# A nanobody against a beta-xylosidase domain

The target was a beta-xylosidase C-terminal Concanavalin A-like domain-containing protein from Frigoribacterium sp. RIT-PI-h, possibly just one domain of it. The site combined an N-terminal strand and the loop after it, a second loop running into a short helix, and a small neighbouring patch.

Target sequence: MVVRLPRVPFPVTLSYAGPDTWTITEHLGEQHIGHGQLTHTYGAFAITTTGGGTTQYDYSWQAALVDHLPRR

Starting nanobody: QVQLQESGGGLVQAGSSLRLACAATGSISRINGMGWYRQAPGKQRGMVAIIHSNGRIKYADSVKGRFTISRDNAKNTVYLQMNSLKPEDTATYYCHALVQSYSDGELILDEYWGQGTQVTVSS

Here is the predicted structure of the unmutated complex.
């Protein structure tokens, strides 16, 4: 699923990575930047970066993406 | 599209209370979250309080325990009850909404802002 975020200039894709888990990828033309994974757990969402850091969000996954992804 | 209209700002003495309101019109069934940000001159705009569509609420540490955000679904309006106001709360208060829509098979997340309402707290 392609998502356009208000403060991220390039499109982001959520790709199925397993039950309740999606890979977050930003597309800069032909280049791709991995932003980790989105996981839905028991009415909450977590974003885990490729470096292993995890941030918990107790609101919508849409708002979690907006808060997590850096402005460019 | 969503339109946001703030009201309820003013000039008050420290220790007083104010209640802000923000009425939303337009594509309000697609609102993911609404809330309040504030900006004082020379400062960055900062989050004050957000109420999400799932009912979860977040406050800035500086207002926690003094401010209360609520939503009236019948009026599509969010309120900010501001108690025990301090001079440091002086700012322009902006209503904010995060809205989702679909276009050409893509999910689009947009931010909408009100025009702002001034809150001034005198010592």
């Amino acid at each position: 699923m392609v998502v356009r975020l208000p403060r991220v200039p390039f499109p982001v894709t959520l790709s199925y990575a397993g039950p309740d888990t999606w890979t977050i990828t930003e597309h800069l033309g032909e280049q791709h930047i991995g932003h980790g994974q989105l996981t839905h757990t028991y009415g909450a969402f977590a974003i885990t970066t490729t470096g292993g850091g995890t941030t918990q969000y107790d609101y919508s996954w849409q708002a979690a993406l907006v808060d997590h992804l850096p402005r460019r | 599209q969503v339109q946001l209209q703030e009201s309820g700002g003013g000039l008050v003495q420290a220790g007083s209370s104010l209640r802000l309101a923000c009425a939303a019109t337009g594509s309000i069934s697609r609102i993911n979250g609404m809330g309040w940000y504030r900006q004082a001159p020379g400062k960055q705009r900062g989050m004050v309080a957000i109420i999400h569509s799932n009912g979860r609420i977040k406050y800035a540490d500086s207002v926690k325990g003094r401010f209360t955000i609520s939503r009236d679904n019948a009026k599509n309006t969010v309120y900010l009850q501001m108690n025990s106001l301090k001079p440091e709360d002086t700012a322009t208060y902006y209503c904010h909404a995060l809205v989702q829509s679909y276009s050409d098979g893509e999910l689009i997340l947009d931010e909408y802002w009100g025009q702002g309402t001034q809150v001034t707290v005198s010592s």

Nanobody positions were numbered sequentially, without an antibody scheme. Every structure and binding effect described here was predicted by computation, not measured. Each variant was built on the baseline, the best design up to that point, and compared with it.

## Side chains of CDR3 and CDR2

The starting nanobody had no reliable docking position, so no contacts could be assigned when Q was changed to N at position 100, in CDR3. Computed binding went down. The shorter amide also left the complex unresolved, offering no structural explanation.

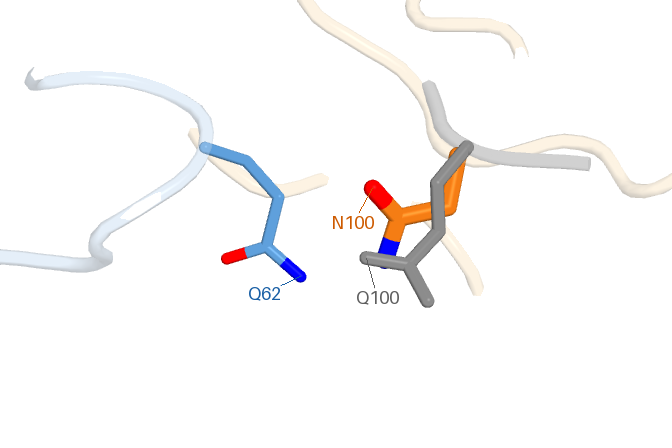
Q to N at position 100 near target Q62, with the old side chain gray, the new one orange and target residues blue. Here and below, any dashes link polar atoms that lie close in one sampled model; a bond that most other predictions lack is treated as absent in the text.

Another CDR3 residue without known partners was changed, L to I at position 109. This was expected to enhance affinity, and it became the baseline. A defined complex emerged, with I109 against target V3, L5, P6 and Q62 and a backbone-to-backbone hydrogen bond to target R4. Isoleucine favors extended backbones and probably also fitted this largely nonpolar surface better.

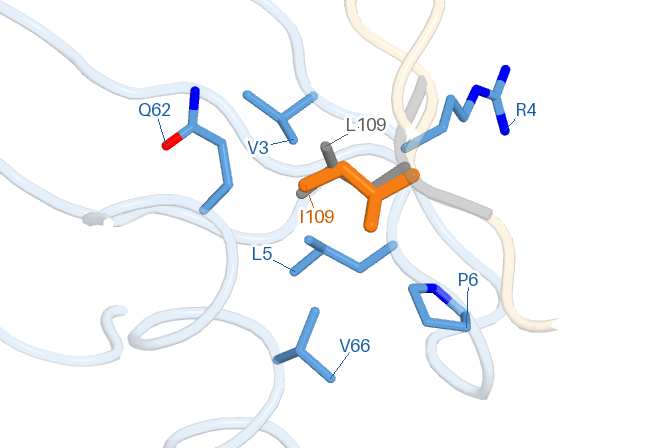
L to I at position 109, with target V3, R4, L5, P6, Q62 and V66.

One variant combined R to F at position 56 with L to V at position 98. Binder R56, in CDR2, had formed a salt bridge with target D58, while L98 had rested on the helix at target A63 and V66. Computed binding fell sharply, and the docking became uncertain. The lost charge, the shorter reach toward the helix, or both could have been responsible.

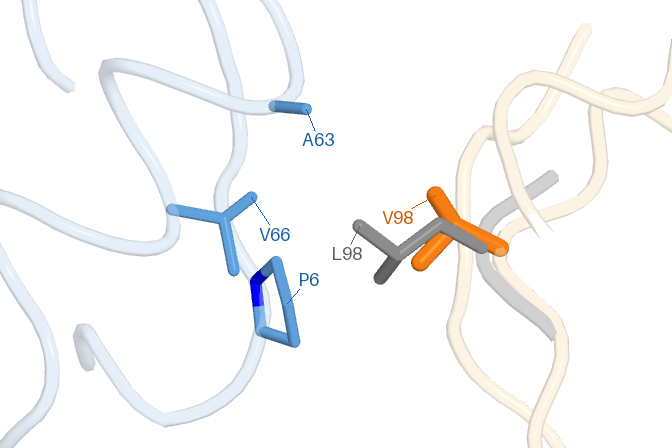
L to V at position 98, overlaid on the earlier pose with target P6, A63 and V66.

L to G at position 107 altered a residue that touched target V3 and W61 and hydrogen-bonded, backbone to backbone, with target V2 and R4. The mutation was expected to reduce affinity greatly. No dependable pose remained. Glycine can make the same backbone bonds, so the likely costs were lost hydrophobic packing and a floppier strand.

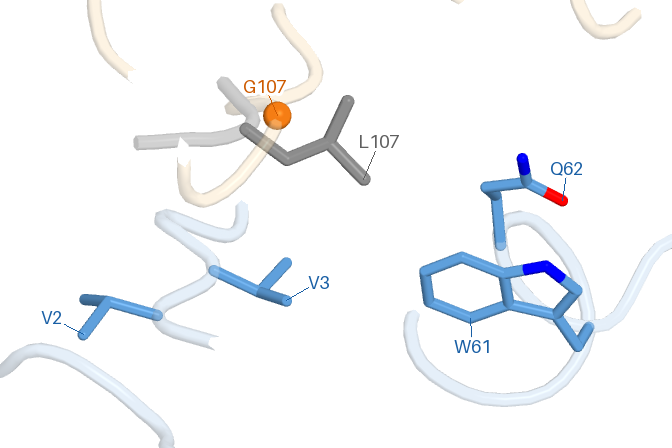
L to G at position 107, overlaid on the earlier pose with target V2, V3, W61 and Q62.

Next came I to Y at position 108 and I to R at position 109. The first isoleucine had lain against target R4, the second against the patch around target L5 and P6. Together they were expected to hurt badly, and the nanobody no longer docked convincingly. Arginine plausibly suited that greasy patch poorly, though the bulky tyrosine may have contributed.

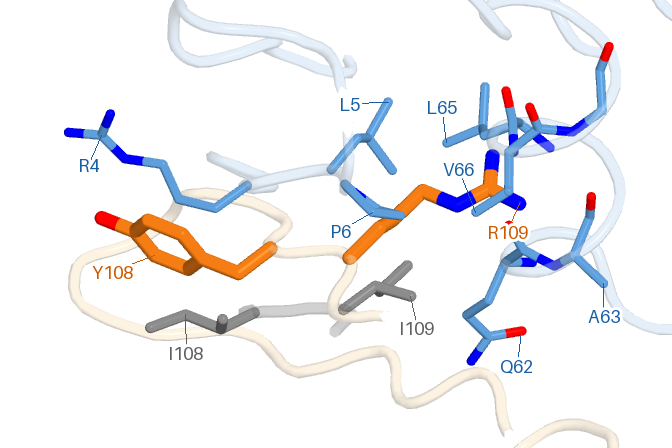
I to Y at position 108 and I to R at position 109, overlaid on the earlier pose near target R4, L5, P6 and Q62.

## Polar positions around the loops

N to I at position 54 was paired with E to W at position 106. Binder N54 had hydrogen-bonded to the backbone of target D58 and touched Y59; E106 had touched target V2 and formed a salt bridge with R4. Computed binding dropped steeply, with no trustworthy complex. Each mutation removed a polar partner for the target, and either could explain the drop.

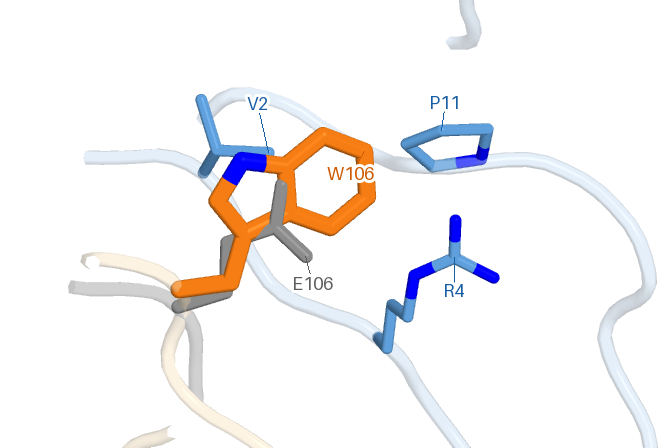
E to W at position 106, with target V2, R4 and P11.

In CDR1, N to S at position 32 shortened a side chain that leaned on target Q62. A large reduction in affinity was expected. The docking was again undefined, perhaps because serine was too short to support the contact at the start of the helix.

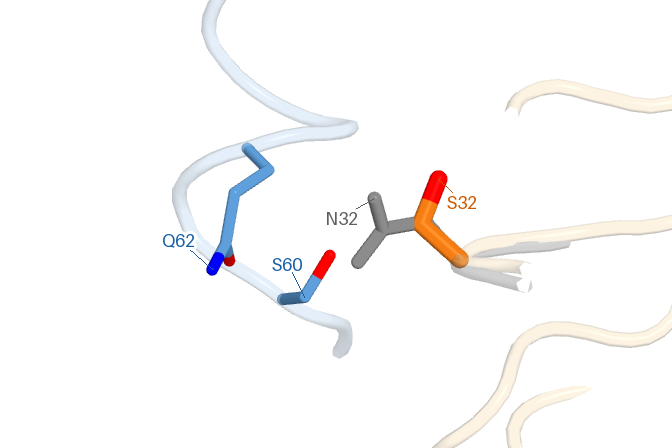
N to S at position 32, overlaid on the earlier pose with target S60 and Q62.

S to P at position 53 came with I to V at position 108. Binder S53 had only grazed target S60, and I108 had contacted target R4. The pair was expected to hurt, and it gave no clear pose. Proline may have distorted CDR2, or valine may have covered less of the arginine.

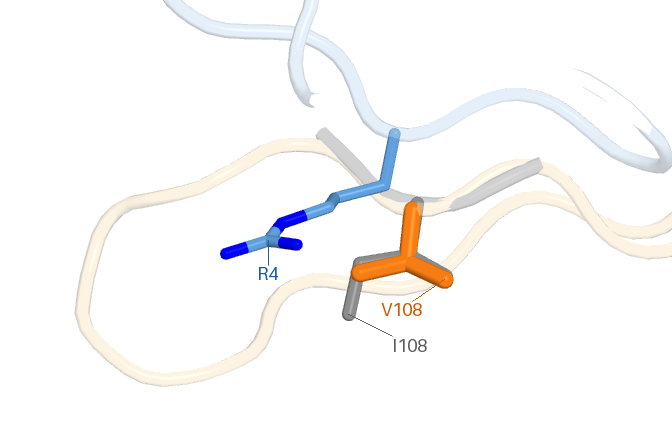
I to V at position 108, with target R4.

## The CDR2 face and the CDR3 strand

H to F at position 52 accompanied L to V at position 107. Binder H52 had sat against target Y59, and L107 had paired with the target strand while touching V3 and W61. Computed binding went up, and both mutations entered the baseline. F52 reached target A63 as well as Y59, while V107 kept the backbone bonds and touched target M1 and V3. Binder N32 gained hydrogen bonds to target S60 and Q62, and L98 met Q62, although N54 and R56 lost hold of target D58. A more hydrophobic ring and a strand-favoring valine were both plausible contributors.

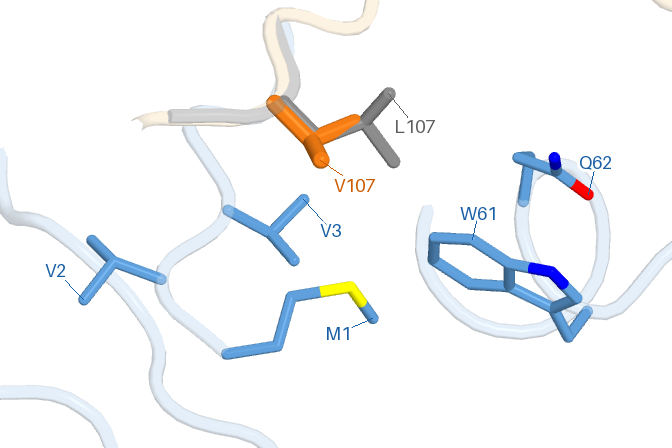
L to V at position 107, with target M1, V2, V3, W61 and Q62.

F to L at position 52 then replaced the ring lying on target Y59 and A63. This was expected to reduce affinity. Leucine touched target Y59 and S60 but missed A63, and binder I50 now met Y59. Target Q62 lost its hydrogen bond with binder N32 and its contact with L98. A flat aromatic ring apparently filled this space better.

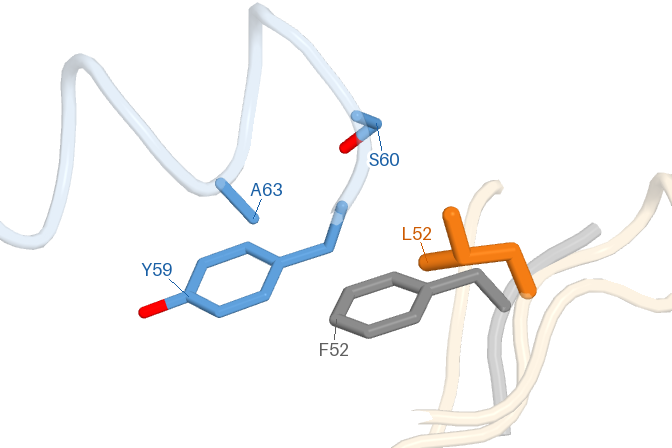
F to L at position 52, with target Y59, S60 and A63.

K to Q at position 58 was combined with E to L at position 111. Binder K58 had lain along target Y59; E111 had touched target P6 and V66 and formed a salt bridge with R71. Computed binding went down. The nanobody docked differently, with Q58 hydrogen-bonding to the backbone of target Q56 and L111 retaining only target V66. Removing the charges may have loosened the original arrangement, but the shift obscured each mutation's role.

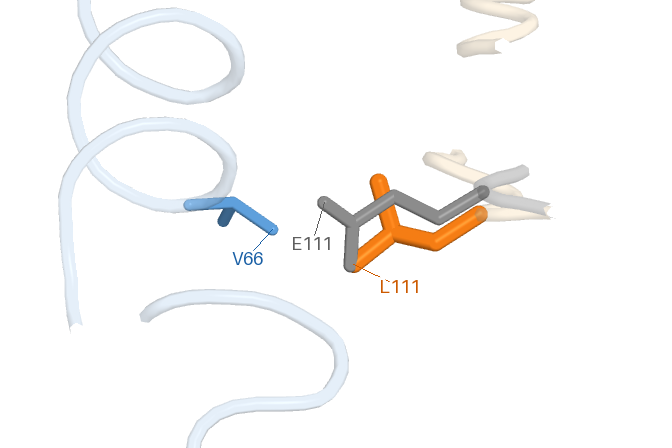
E to L at position 111 near target V66, with the old binder overlaid on the new pose.

## Where CDR1 and CDR3 met the target

N to D at position 32 and Q to E at position 100 turned amides into acids. Both binder residues had touched and hydrogen-bonded to target Q62, and N32 had also bonded to target S60. The pair was expected to help and was carried forward. D32 kept the S60 bond and still touched Q62, while E100 held Q62 through a hydrogen bond alone; binder L98 lost its Q62 contact. With no contacts added, the explanation was uncertain, though carboxylates may have been stronger hydrogen-bond acceptors here.

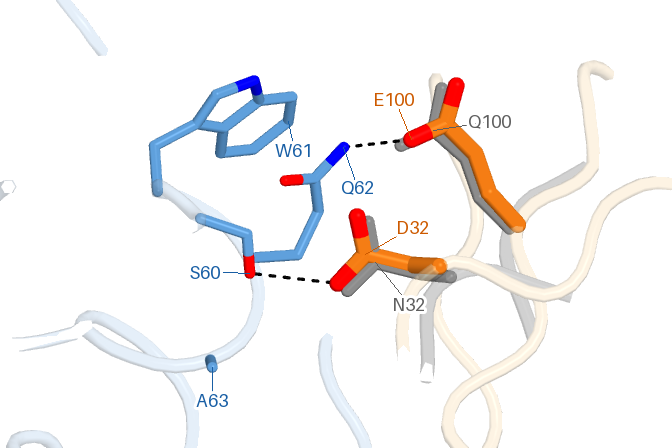
N to D at position 32 and Q to E at position 100, with target S60, W61, Q62 and A63.

G to S at position 33 concerned a residue with no lasting target contact. Computed binding rose, so serine joined the baseline. It made no lasting contact either; any benefit was presumably indirect, perhaps a steadier CDR1.

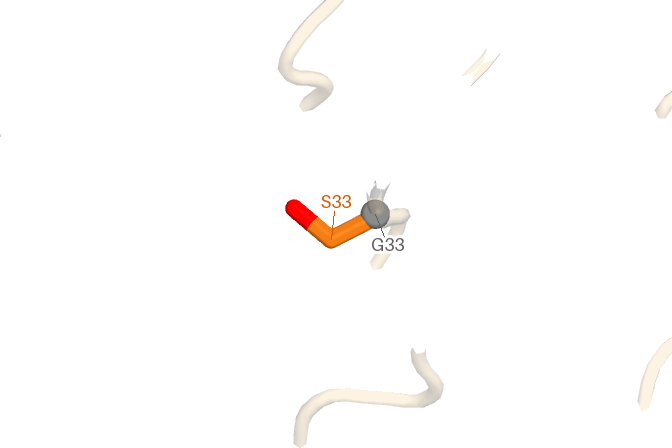
G to S at position 33, with no target residue close enough to draw.

E to L at position 100 replaced the acid that hydrogen-bonded to target Q62. This was expected to hurt substantially. Leucine touched Q62 but could not bond to it. Binder I109 gained contact with target V3, but D32 lost target Q62, F52 lost target S60, and N54 lost a bond to the target Y59 backbone. Given the earlier asparagine result, this position seemed to need both polarity and reach.

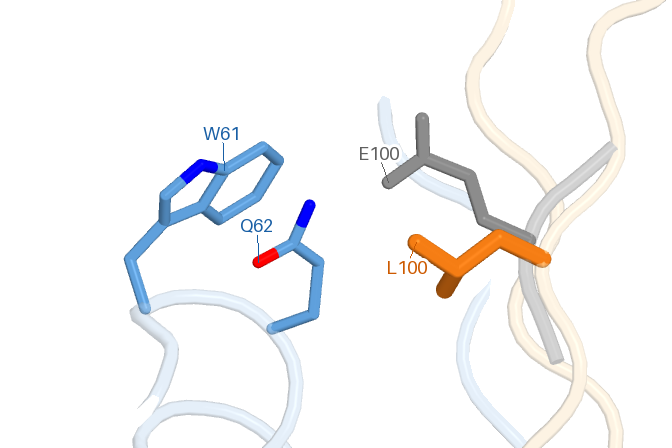
E to L at position 100, with target W61 and Q62.

I to V at position 109 trimmed a residue that covered target L5, P6 and Q62 and paired with the backbone of target R4. Computed binding went far down. Valine kept all those contacts, so they did not explain the loss, although binder F52 slipped off target S60, and N54 and R56 off target Y59. Since leucine had also fared worse, isoleucine's particular length and branching probably both mattered.

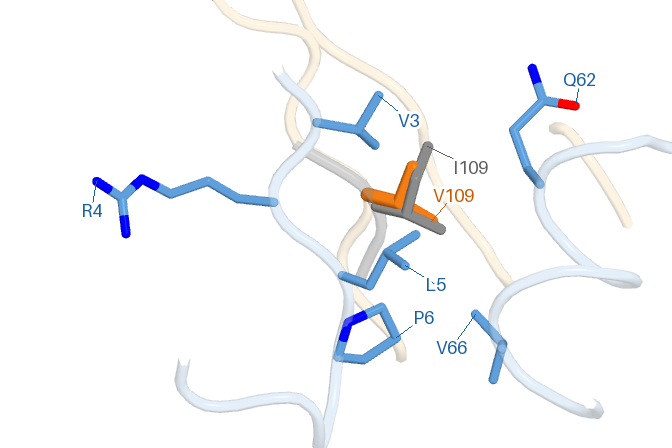
I to V at position 109, with target V3, R4, L5, P6, Q62 and V66.

D to N at position 32 was joined by E to R at position 106. Binder D32 had bonded to target S60 and touched Q62; E106 had touched target V2 and formed a salt bridge with R4. The variant was expected to reduce affinity. N32 regained its bond to target Q62 and I109 picked up target V3 and W61, but N54 lost its bond to target Y59, and R106 placed a positive charge beside target R4. Repulsion was a likely cause, though reversing the earlier change at 32 may also have mattered.

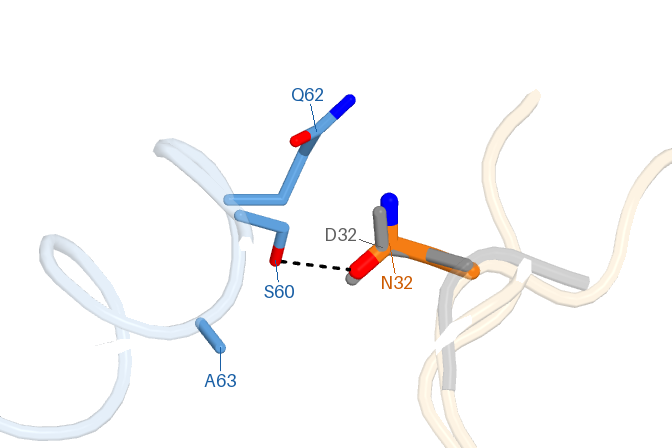
D to N at position 32, with target S60, Q62 and A63.

## The interface as a whole

The best design carried D32, S33, F52, E100, V107 and I109. Its computed binding was far above the start's, and its modelled interface was moderately confident.

Final nanobody: QVQLQESGGGLVQAGSSLRLACAATGSISRIDSMGWYRQAPGKQRGMVAIIFSNGRIKYADSVKGRFTISRDNAKNTVYLQMNSLKPEDTATYYCHALVESYSDGEVIIDEYWGQGTQVTVSS

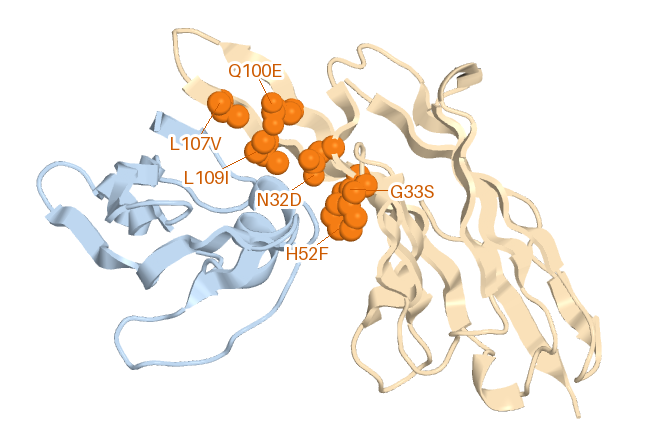
The final complex, with the target pale blue, the binder pale orange and the mutated side chains as orange spheres.

The predictions favored a CDR3 strand paired with the backbone of target V2 and R4, with a hydrophobic side chain at binder 107 and specifically isoleucine at 109. Acids at binder 106 and 111 faced target R4 and R7 in the final model, and L98 covered target A63 and V66, though none of these was tested alone.

Around target Y59 to A63, the predictions favored an aromatic ring at binder 52, a long polar residue at 100, and aspartate at 32 together with glutamate at 100, with serine at 33 alongside. Binder N54, R56 and K58 added bonds to the target backbone, and K58 a salt bridge with target D58. The predictions argued against glycine at 107, leucine at 52 or 100, serine at 32, leucine or valine at 109 and, less certainly, positive charge near target R4.